# Minibinder design against the Bordetella holmesii SMP-30/Gluconolaconase/LRE-like region domain protein

Target sequence: MDTFDPRLRRMVASHALERLCTGAQWSEGPVWMEEDDSLLWSDIPNNRMLRWSSLDGMTVWRSNVEFTNGHTRDRNGDLLHCSHGRRAIVRTPLSTAGVLADTADQIVVDRYMGRRLNSPNDVVVDAVGRIWFSDPDLLPVISTKSM

Starting binder: MWRLEALSPLLSSLFKDAEKTGTRRFDVELEDEDGEEEEVTVFVVNGFALIMAREGDSALYKIR

Modelled complex:
């Protein structure tokens, strides 16, 4: 059995890992928030999104998010989420400062080729604003025009 | 616990790829402290690694 010594690792590796936080049960969908230099991600079984920044450490960014998975930023600066609870790609409007706006979340995509989405996992937005997402129970899809 | 030594060379390779393409997801098999292999998911974004084991042990790391 090899014994791990993190001090030696930091002295030797060209890339060392510094653990910043723990406590999430199942983490997916990290997205960088340029406005305040923070990272958001989903803690899926606990139905919440977490936030980490060097100033605040780990905090709960939002609760009761309807079991989001993958996240990205759209070209207008809003968040897009893969929502298992809504079976959809959902947009969360943000202010120019990157914080939650007073506008409710919006369903952006909930169907593909006449069928309801099931459990979308990943979402990205391309250079011309098209939304691309995966849903393991459907074929990979090419999304609609940007919002 | 995972052997971070086995992870560091992997992260160096993933880090080079992430510099070219932004956020990347990798599913890798790592040996735990008892020598058993377990699949973990690693997301690399902006110098951070979010590491998730299938047994629900996840943590956020800064890549230095």

Every structure and binding effect described here is computed rather than measured.

## The edge strand and the sheet face

Trial 1 changes binder Lys62 to Leu, and with it the binder may well hold the target just as before. Either residue, on binder strand 4, pairs its backbone with target Glu18 and rests against target Leu20, which suggests that the charge is dispensable. The starting design remains the parent, the best design so far, on which each trial builds.

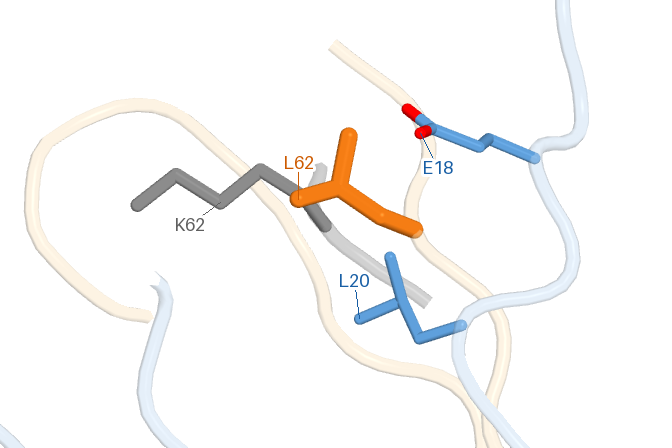
Lys62 to Leu beside target Glu18 and Leu20, with the old side chain gray, the new one orange and target residues blue. Dashes in these pictures mark polar contacts in a single prediction; the text counts only contacts that most of the models share.

Trial 2, Met52 to Ile, is likely a setback. On strand 3, Met lies against target Trp26, whereas Ile meets target Ser27 instead, perhaps because its branched side chain cannot reach the ring. The binder shifts and its Arg25 loses a salt bridge to target Glu28. The parent stays.

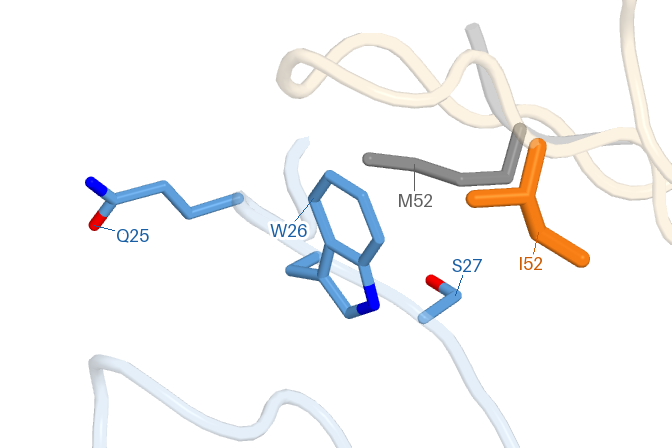
Met52 to Ile with target Gln25, Trp26 and Ser27.

In trial 3, Leu60 to Phe and Ile63 to Val together loosen predicted binding greatly. Leu60 nestles among target Leu20, Cys21, Leu39, Trp41 and Trp52. Phe keeps the backbone pairing but loses side-chain contact with Leu20 and Trp52, while the shorter Val gives up target His15. A rigid ring may suit this hydrophobic pocket poorly, though either mutation could be responsible. Both are dropped.

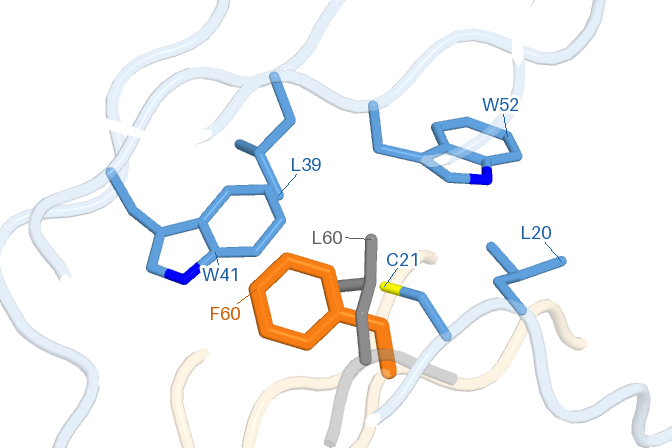
Leu60 to Phe among target Leu20, Cys21, Leu39, Trp41 and Trp52.

Trial 4 pairs Phe43 to Asn with Met52 to Asn, and the predicted effect is a boost in binding. On strand 2, Phe43 merely leans on target Glu28 and Pro30; Asn hydrogen-bonds to Glu28 and still touches Pro30. Asn52 retains target Trp26 and adds a hydrogen bond to the target Ser27 backbone. Small amides seem to suit the polar groups of this loop, although the credit cannot be divided. This design becomes the parent.

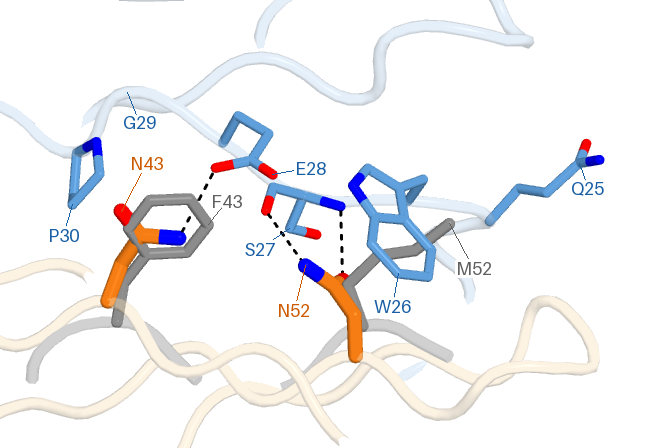
Phe43 to Asn and Met52 to Asn along the target loop from Gln25 to Pro30.

Trial 5 combines Ile51 to Val, Ser58 to Ala and Tyr61 to Trp, which, according to the structural model, increase binding. Val51 loses a faint contact with target Leu17. Ala58, in the loop before strand 4, keeps its backbone bond to target Ala24 but gives up bonds to target Thr22 and Ser27. Trp61 covers target Leu17, Glu18 and Arg19 as Tyr did, and binder Leu7 settles against Leu17. The larger ring may help, but the contacts do not clearly explain the gain. All three mutations carry forward.

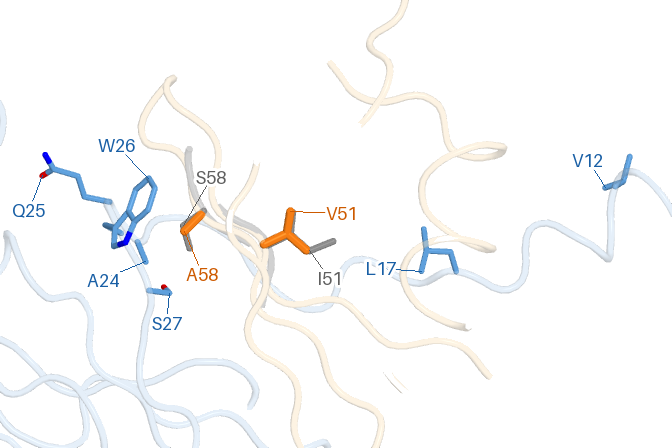
Ser58 to Ala and Ile51 to Val, with target Leu17, Ala24 and Ser27 among the residues drawn.

Trial 6 brings Leu50 to Ile, Ala59 to Ile and Leu60 to Tyr, and the modelled complex weakens sharply. Ile50 still meets target Ser27, Pro30 and Trp41, and Ile59 still meets target Arg19. Tyr60 keeps its backbone pairing, but its side chain retains only target Cys21 from the pocket. That makes an aromatic residue at 60 the leading suspect again, and the parent stays.

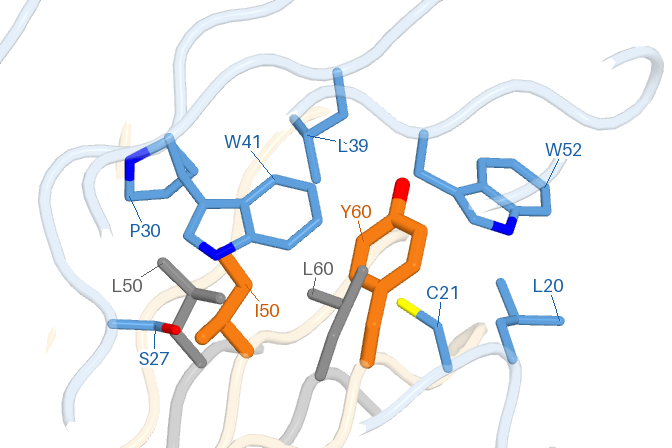
Leu60 to Tyr and Leu50 to Ile near target Leu20, Cys21, Pro30, Leu39, Trp41 and Trp52.

## The rim and the C-terminus

With Leu4 to Gln and Arg24 to Phe in trial 7, the binder is expected to bind less avidly. Position 4, in the helix, only grazes target Leu17 either way. Arg24 donates a hydrogen bond to the backbone of target Pro30, which the Phe side chain cannot do, and neighboring Arg25 loses its salt bridge to target Glu28. These polar losses probably matter most. Neither mutation is kept.

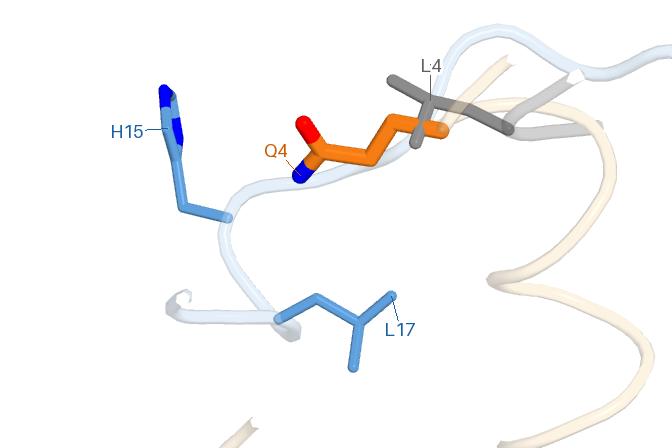
Leu4 to Gln near target His15 and Leu17.

Trial 8, Arg64 to Asn, is likely an improvement. The binder's last residue keeps its backbone bond to target Ala16 and trades a salt bridge with target Glu18 for a hydrogen bond. Farther off, binder Asp57 and Ala58 gain hydrogen bonds to target Thr22. A short amide may satisfy Glu18 while letting the strand seat better than a long, flexible Arg does. Asn64 joins the parent.

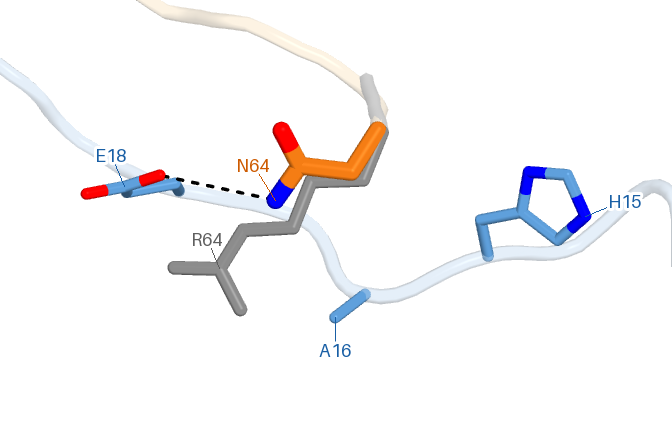
Arg64 to Asn beside target His15, Ala16 and Glu18.

Introduced together in trial 9, Met1 to Gly, Thr41 to Val and Lys62 to Arg roughly preserve computed binding. Gly1 loses a marginal contact with target Arg19, and Val41 touches target Trp26 like the similarly shaped Thr. Arg62 adds a salt bridge to target Glu18 with no evident net benefit, again suggesting that charge matters little at 62. The parent is unchanged.

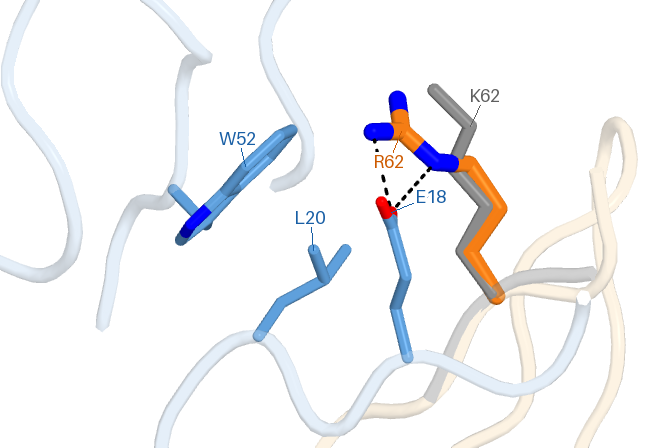
Lys62 to Arg with target Glu18, Leu20 and Trp52.

Trial 10 makes Leu11 to Ile, Ala59 to Gly and Asn64 to Phe, and what these do in the model is reduce binding severely. Ile11 sits closer to target Leu17, but Gly59 lacks the methyl group that touched target Arg19, and Phe64 lies against target Glu18 without hydrogen-bonding to it. The binder shifts and loses its bonds to target Thr22. A more flexible strand and the lost polar partner may both contribute. The set is discarded.

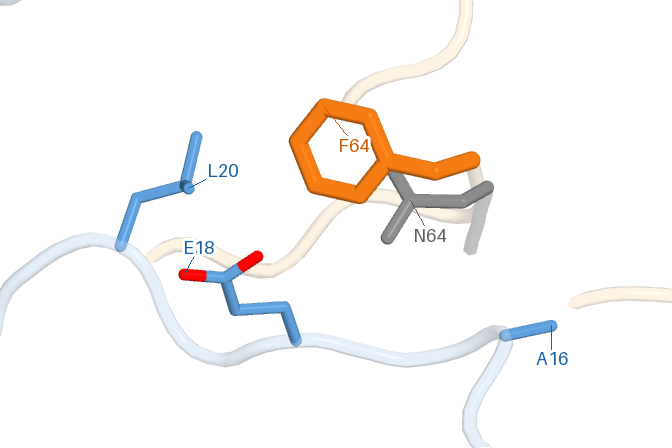
Asn64 to Phe near target Ala16, Glu18 and Leu20, with the old binder laid onto the new pose.

According to the model, trial 11, Ser8 to Lys with Val45 to Leu, leaves binding about the same. Lys8 reaches from the helix to hydrogen-bond with the target His15 backbone. Leu45 extends beyond target Pro30 to Val31, Trp32 and Leu39, while binder Ala58 loses its bond to target Thr22. The added contacts bring no net gain, and the parent stays.

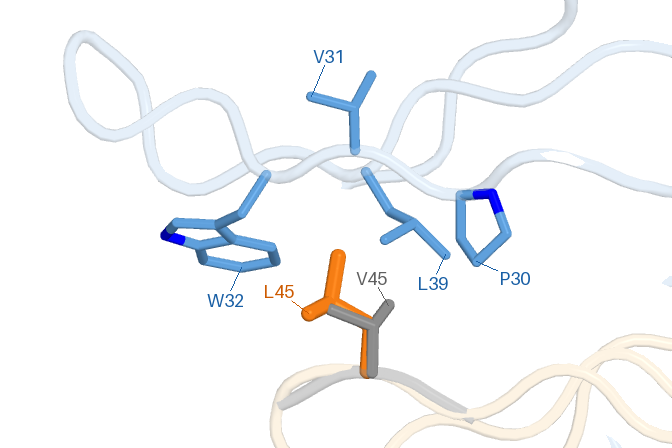
Val45 to Leu against target Pro30, Val31, Trp32 and Leu39.

In trial 12, Arg25 to Lys and Ile63 to Thr weaken the predicted complex greatly. Lys25 maintains the salt bridge to target Glu28. Ile63 rests against target His15, whereas the smaller, polar Thr only brushes that residue and its neighbors. Lost hydrophobic bulk at 63 is a plausible cause, though Lys may also be an imperfect substitute for Arg. Both are dropped.

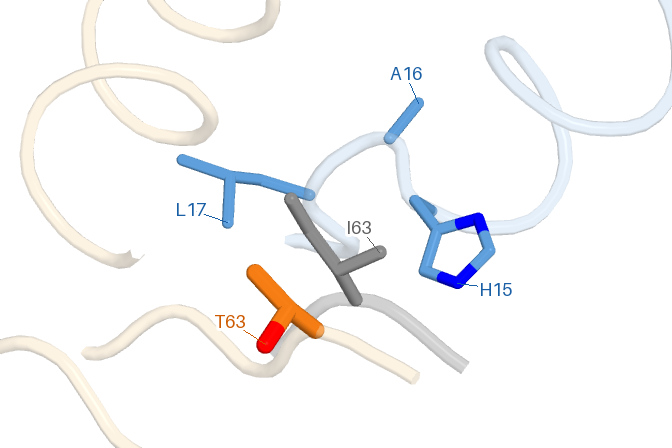
Ile63 to Thr beside target His15, Ala16 and Leu17.

## The loops and the pocket

With Leu50 to Trp, Ala58 to Val and Asn64 to His in trial 13, the binder is predicted to bind far less avidly. Trp50 touches the same target residues as Leu, but binder Asn43 loses target Glu28 and Pro30, possibly crowded out by the ring. Val58 gains target Gln25 and loses the bond to Thr22. His64 still hydrogen-bonds to target Glu18 but no longer pairs with the Ala16 backbone. No single cause stands apart, and the parent stays.

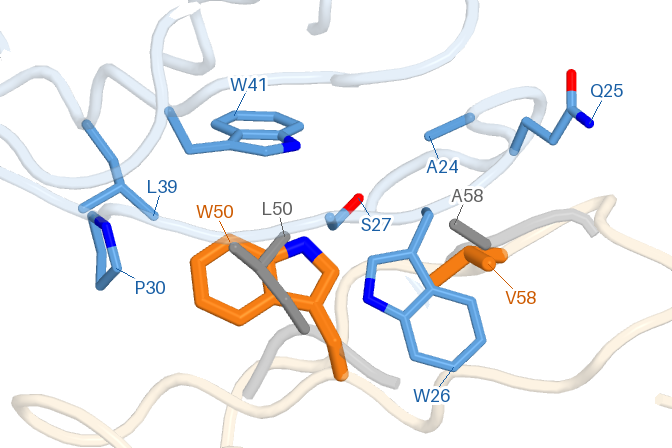
Ala58 to Val and Leu50 to Trp near target Ala24, Gln25, Ser27, Pro30 and Trp41.

Trial 14, comprising Gly56 to Asn, Lys62 to Val and Asn64 to Leu, is likely a setback. Position 56 remains at the fringe of target Ala24 and Gln25, and Val62 keeps the contacts of Lys. Leu64 cannot hydrogen-bond to the target Glu18 side chain, and binder Asp57 lets go of target Thr22. The result fits a preference for an amide at 64 without isolating it. None is kept.

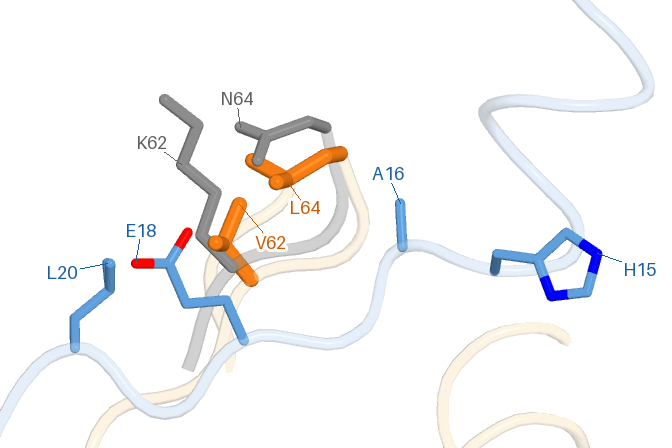
Asn64 to Leu and Lys62 to Val with target His15, Ala16, Glu18 and Leu20.

Placed in the parent's helix in trial 15, Leu7 to Lys and Ser8 to Ala loosen modelled binding. Leu7 covers target Leu17, while Lys makes no lasting contact; position 8 stays peripheral. Binder Ser12 and Phe15 pick up contacts, but the bonds to target Thr22 disappear. A charged residue probably serves this hydrophobic spot poorly. The parent stays.

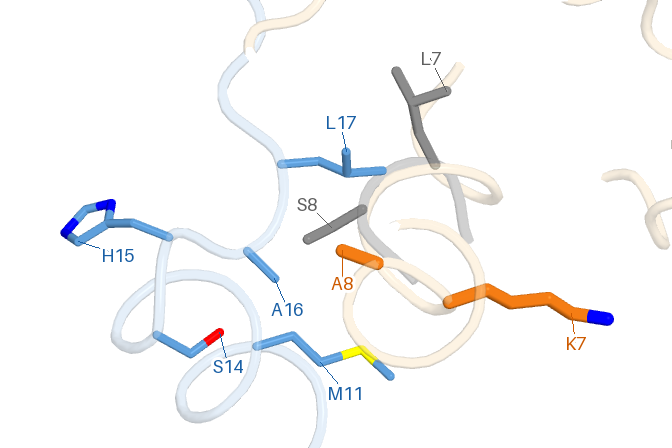
Ser8 to Ala and Leu7 to Lys near target Met11, His15, Ala16 and Leu17.

Trial 16 changes Arg24 to Glu alone, which reduces predicted binding. Glu cannot donate the hydrogen bond to the target Pro30 backbone, and the binder shifts. Together with trial 7, this suggests that a long hydrogen-bond donor is useful here, and Arg24 is retained.

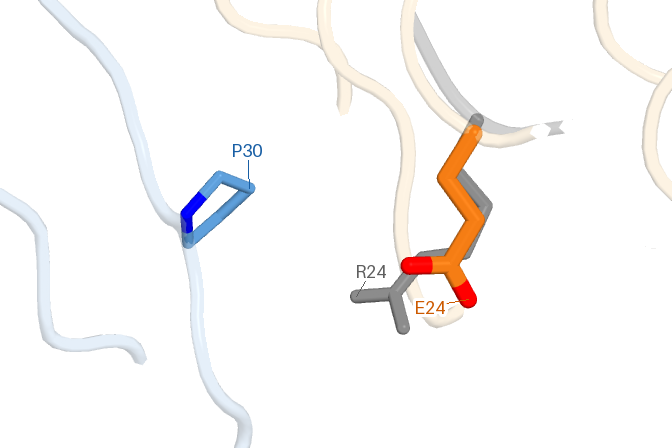
Arg24 to Glu near target Pro30.

Trial 17 restores starting residues with Asn52 to Met and Ala58 to Ser, and the model shows a large decrease in binding. Met52 touches target Trp26 but loses the hydrogen bond to the Ser27 backbone. Ser58 bonds to Ser27 instead, yet loses target Thr22, and the shifted binder sheds contacts at Leu7, Thr41 and Phe48. Ser27 may be better served from position 52, though the reversions are not separated. The parent stays.

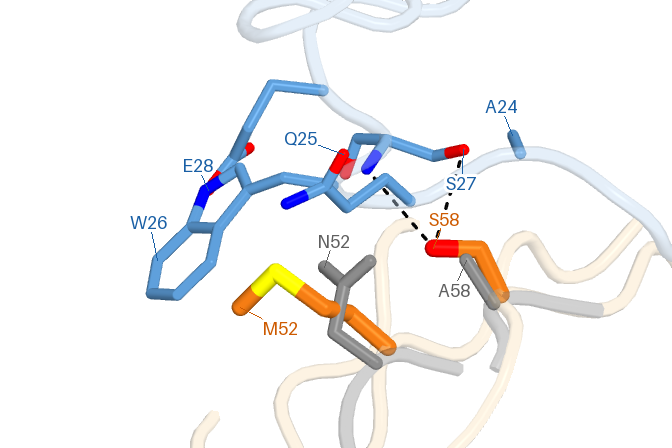
Ala58 to Ser and Asn52 to Met along the target loop from Ala24 to Glu28.

In trial 18, Gly56 to Ser, Leu60 to Ile and Lys62 to His weaken the computed complex. Ser56 stays marginal and His62 keeps the contacts of Lys. Ile60 preserves the backbone pairing, but its side chain reaches only target Cys21 and Trp41, missing Leu20, Leu39 and Trp52. The pocket seems to select for shape as well as hydrophobicity. These mutations are dropped.

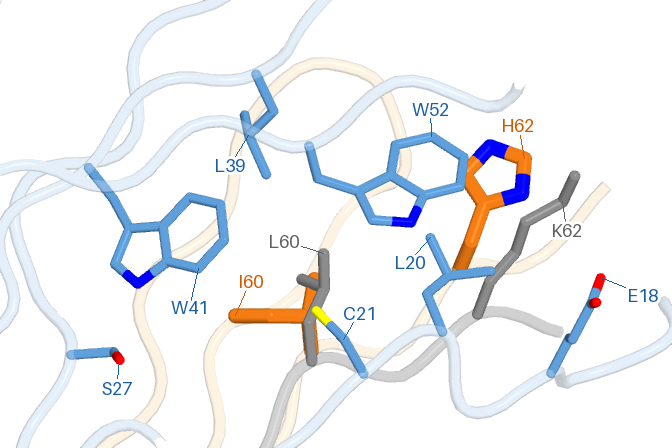
Leu60 to Ile and Lys62 to His among target Glu18, Leu20, Cys21, Leu39, Trp41 and Trp52.

## The whole interface

The best design is the one from trial 8, predicted to bind far better than the start and with a confidently modelled interface. It carries Phe43 to Asn, Ile51 to Val, Met52 to Asn, Ser58 to Ala, Tyr61 to Trp and Arg64 to Asn.

Final binder: MWRLEALSPLLSSLFKDAEKTGTRRFDVELEDEDGEEEEVTVNVVNGFALVNAREGDAALWKIN

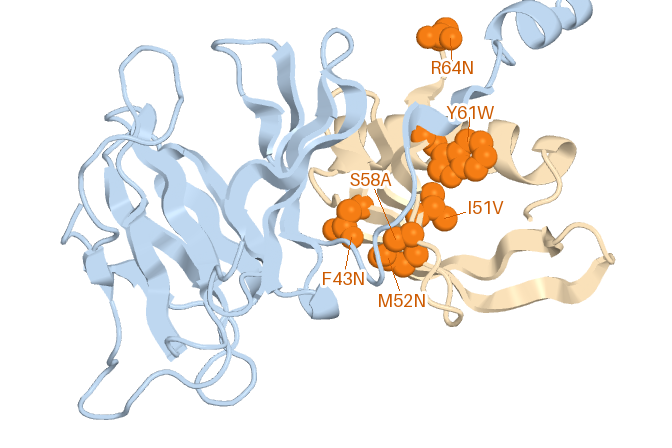
The final complex, with the target pale blue, the binder pale orange and side chains that differ from the start as orange spheres.

The predictions favor a binder strand whose residues 60, 62 and 64 pair with the target backbone between Ala16 and Cys21. Leu60 fills the pocket, flanked by hydrophobic Phe48 and Leu50, while Trp61 and Leu7 cover target Leu17 and Ile63 meets target His15. Position 62 accepts Lys, Leu or Arg.

Around this core, they favor compact residues and hydrogen-bond donors: Asn43 for target Glu28, Asn52 for the target Ser27 backbone, Asn64 for target Glu18 and a small Ala58 against target Ala24. Arg24 reaches the target Pro30 backbone, and Arg25 pairs with target Glu28.

The clearest substitutions to avoid are Ile at 52 and Glu at 24. Evidence from combined mutations also argues against aromatics or Ile at 60, smaller residues at 63, hydrophobic residues at 64 and Lys at 7. Extra contacts alone do not ensure better predicted binding.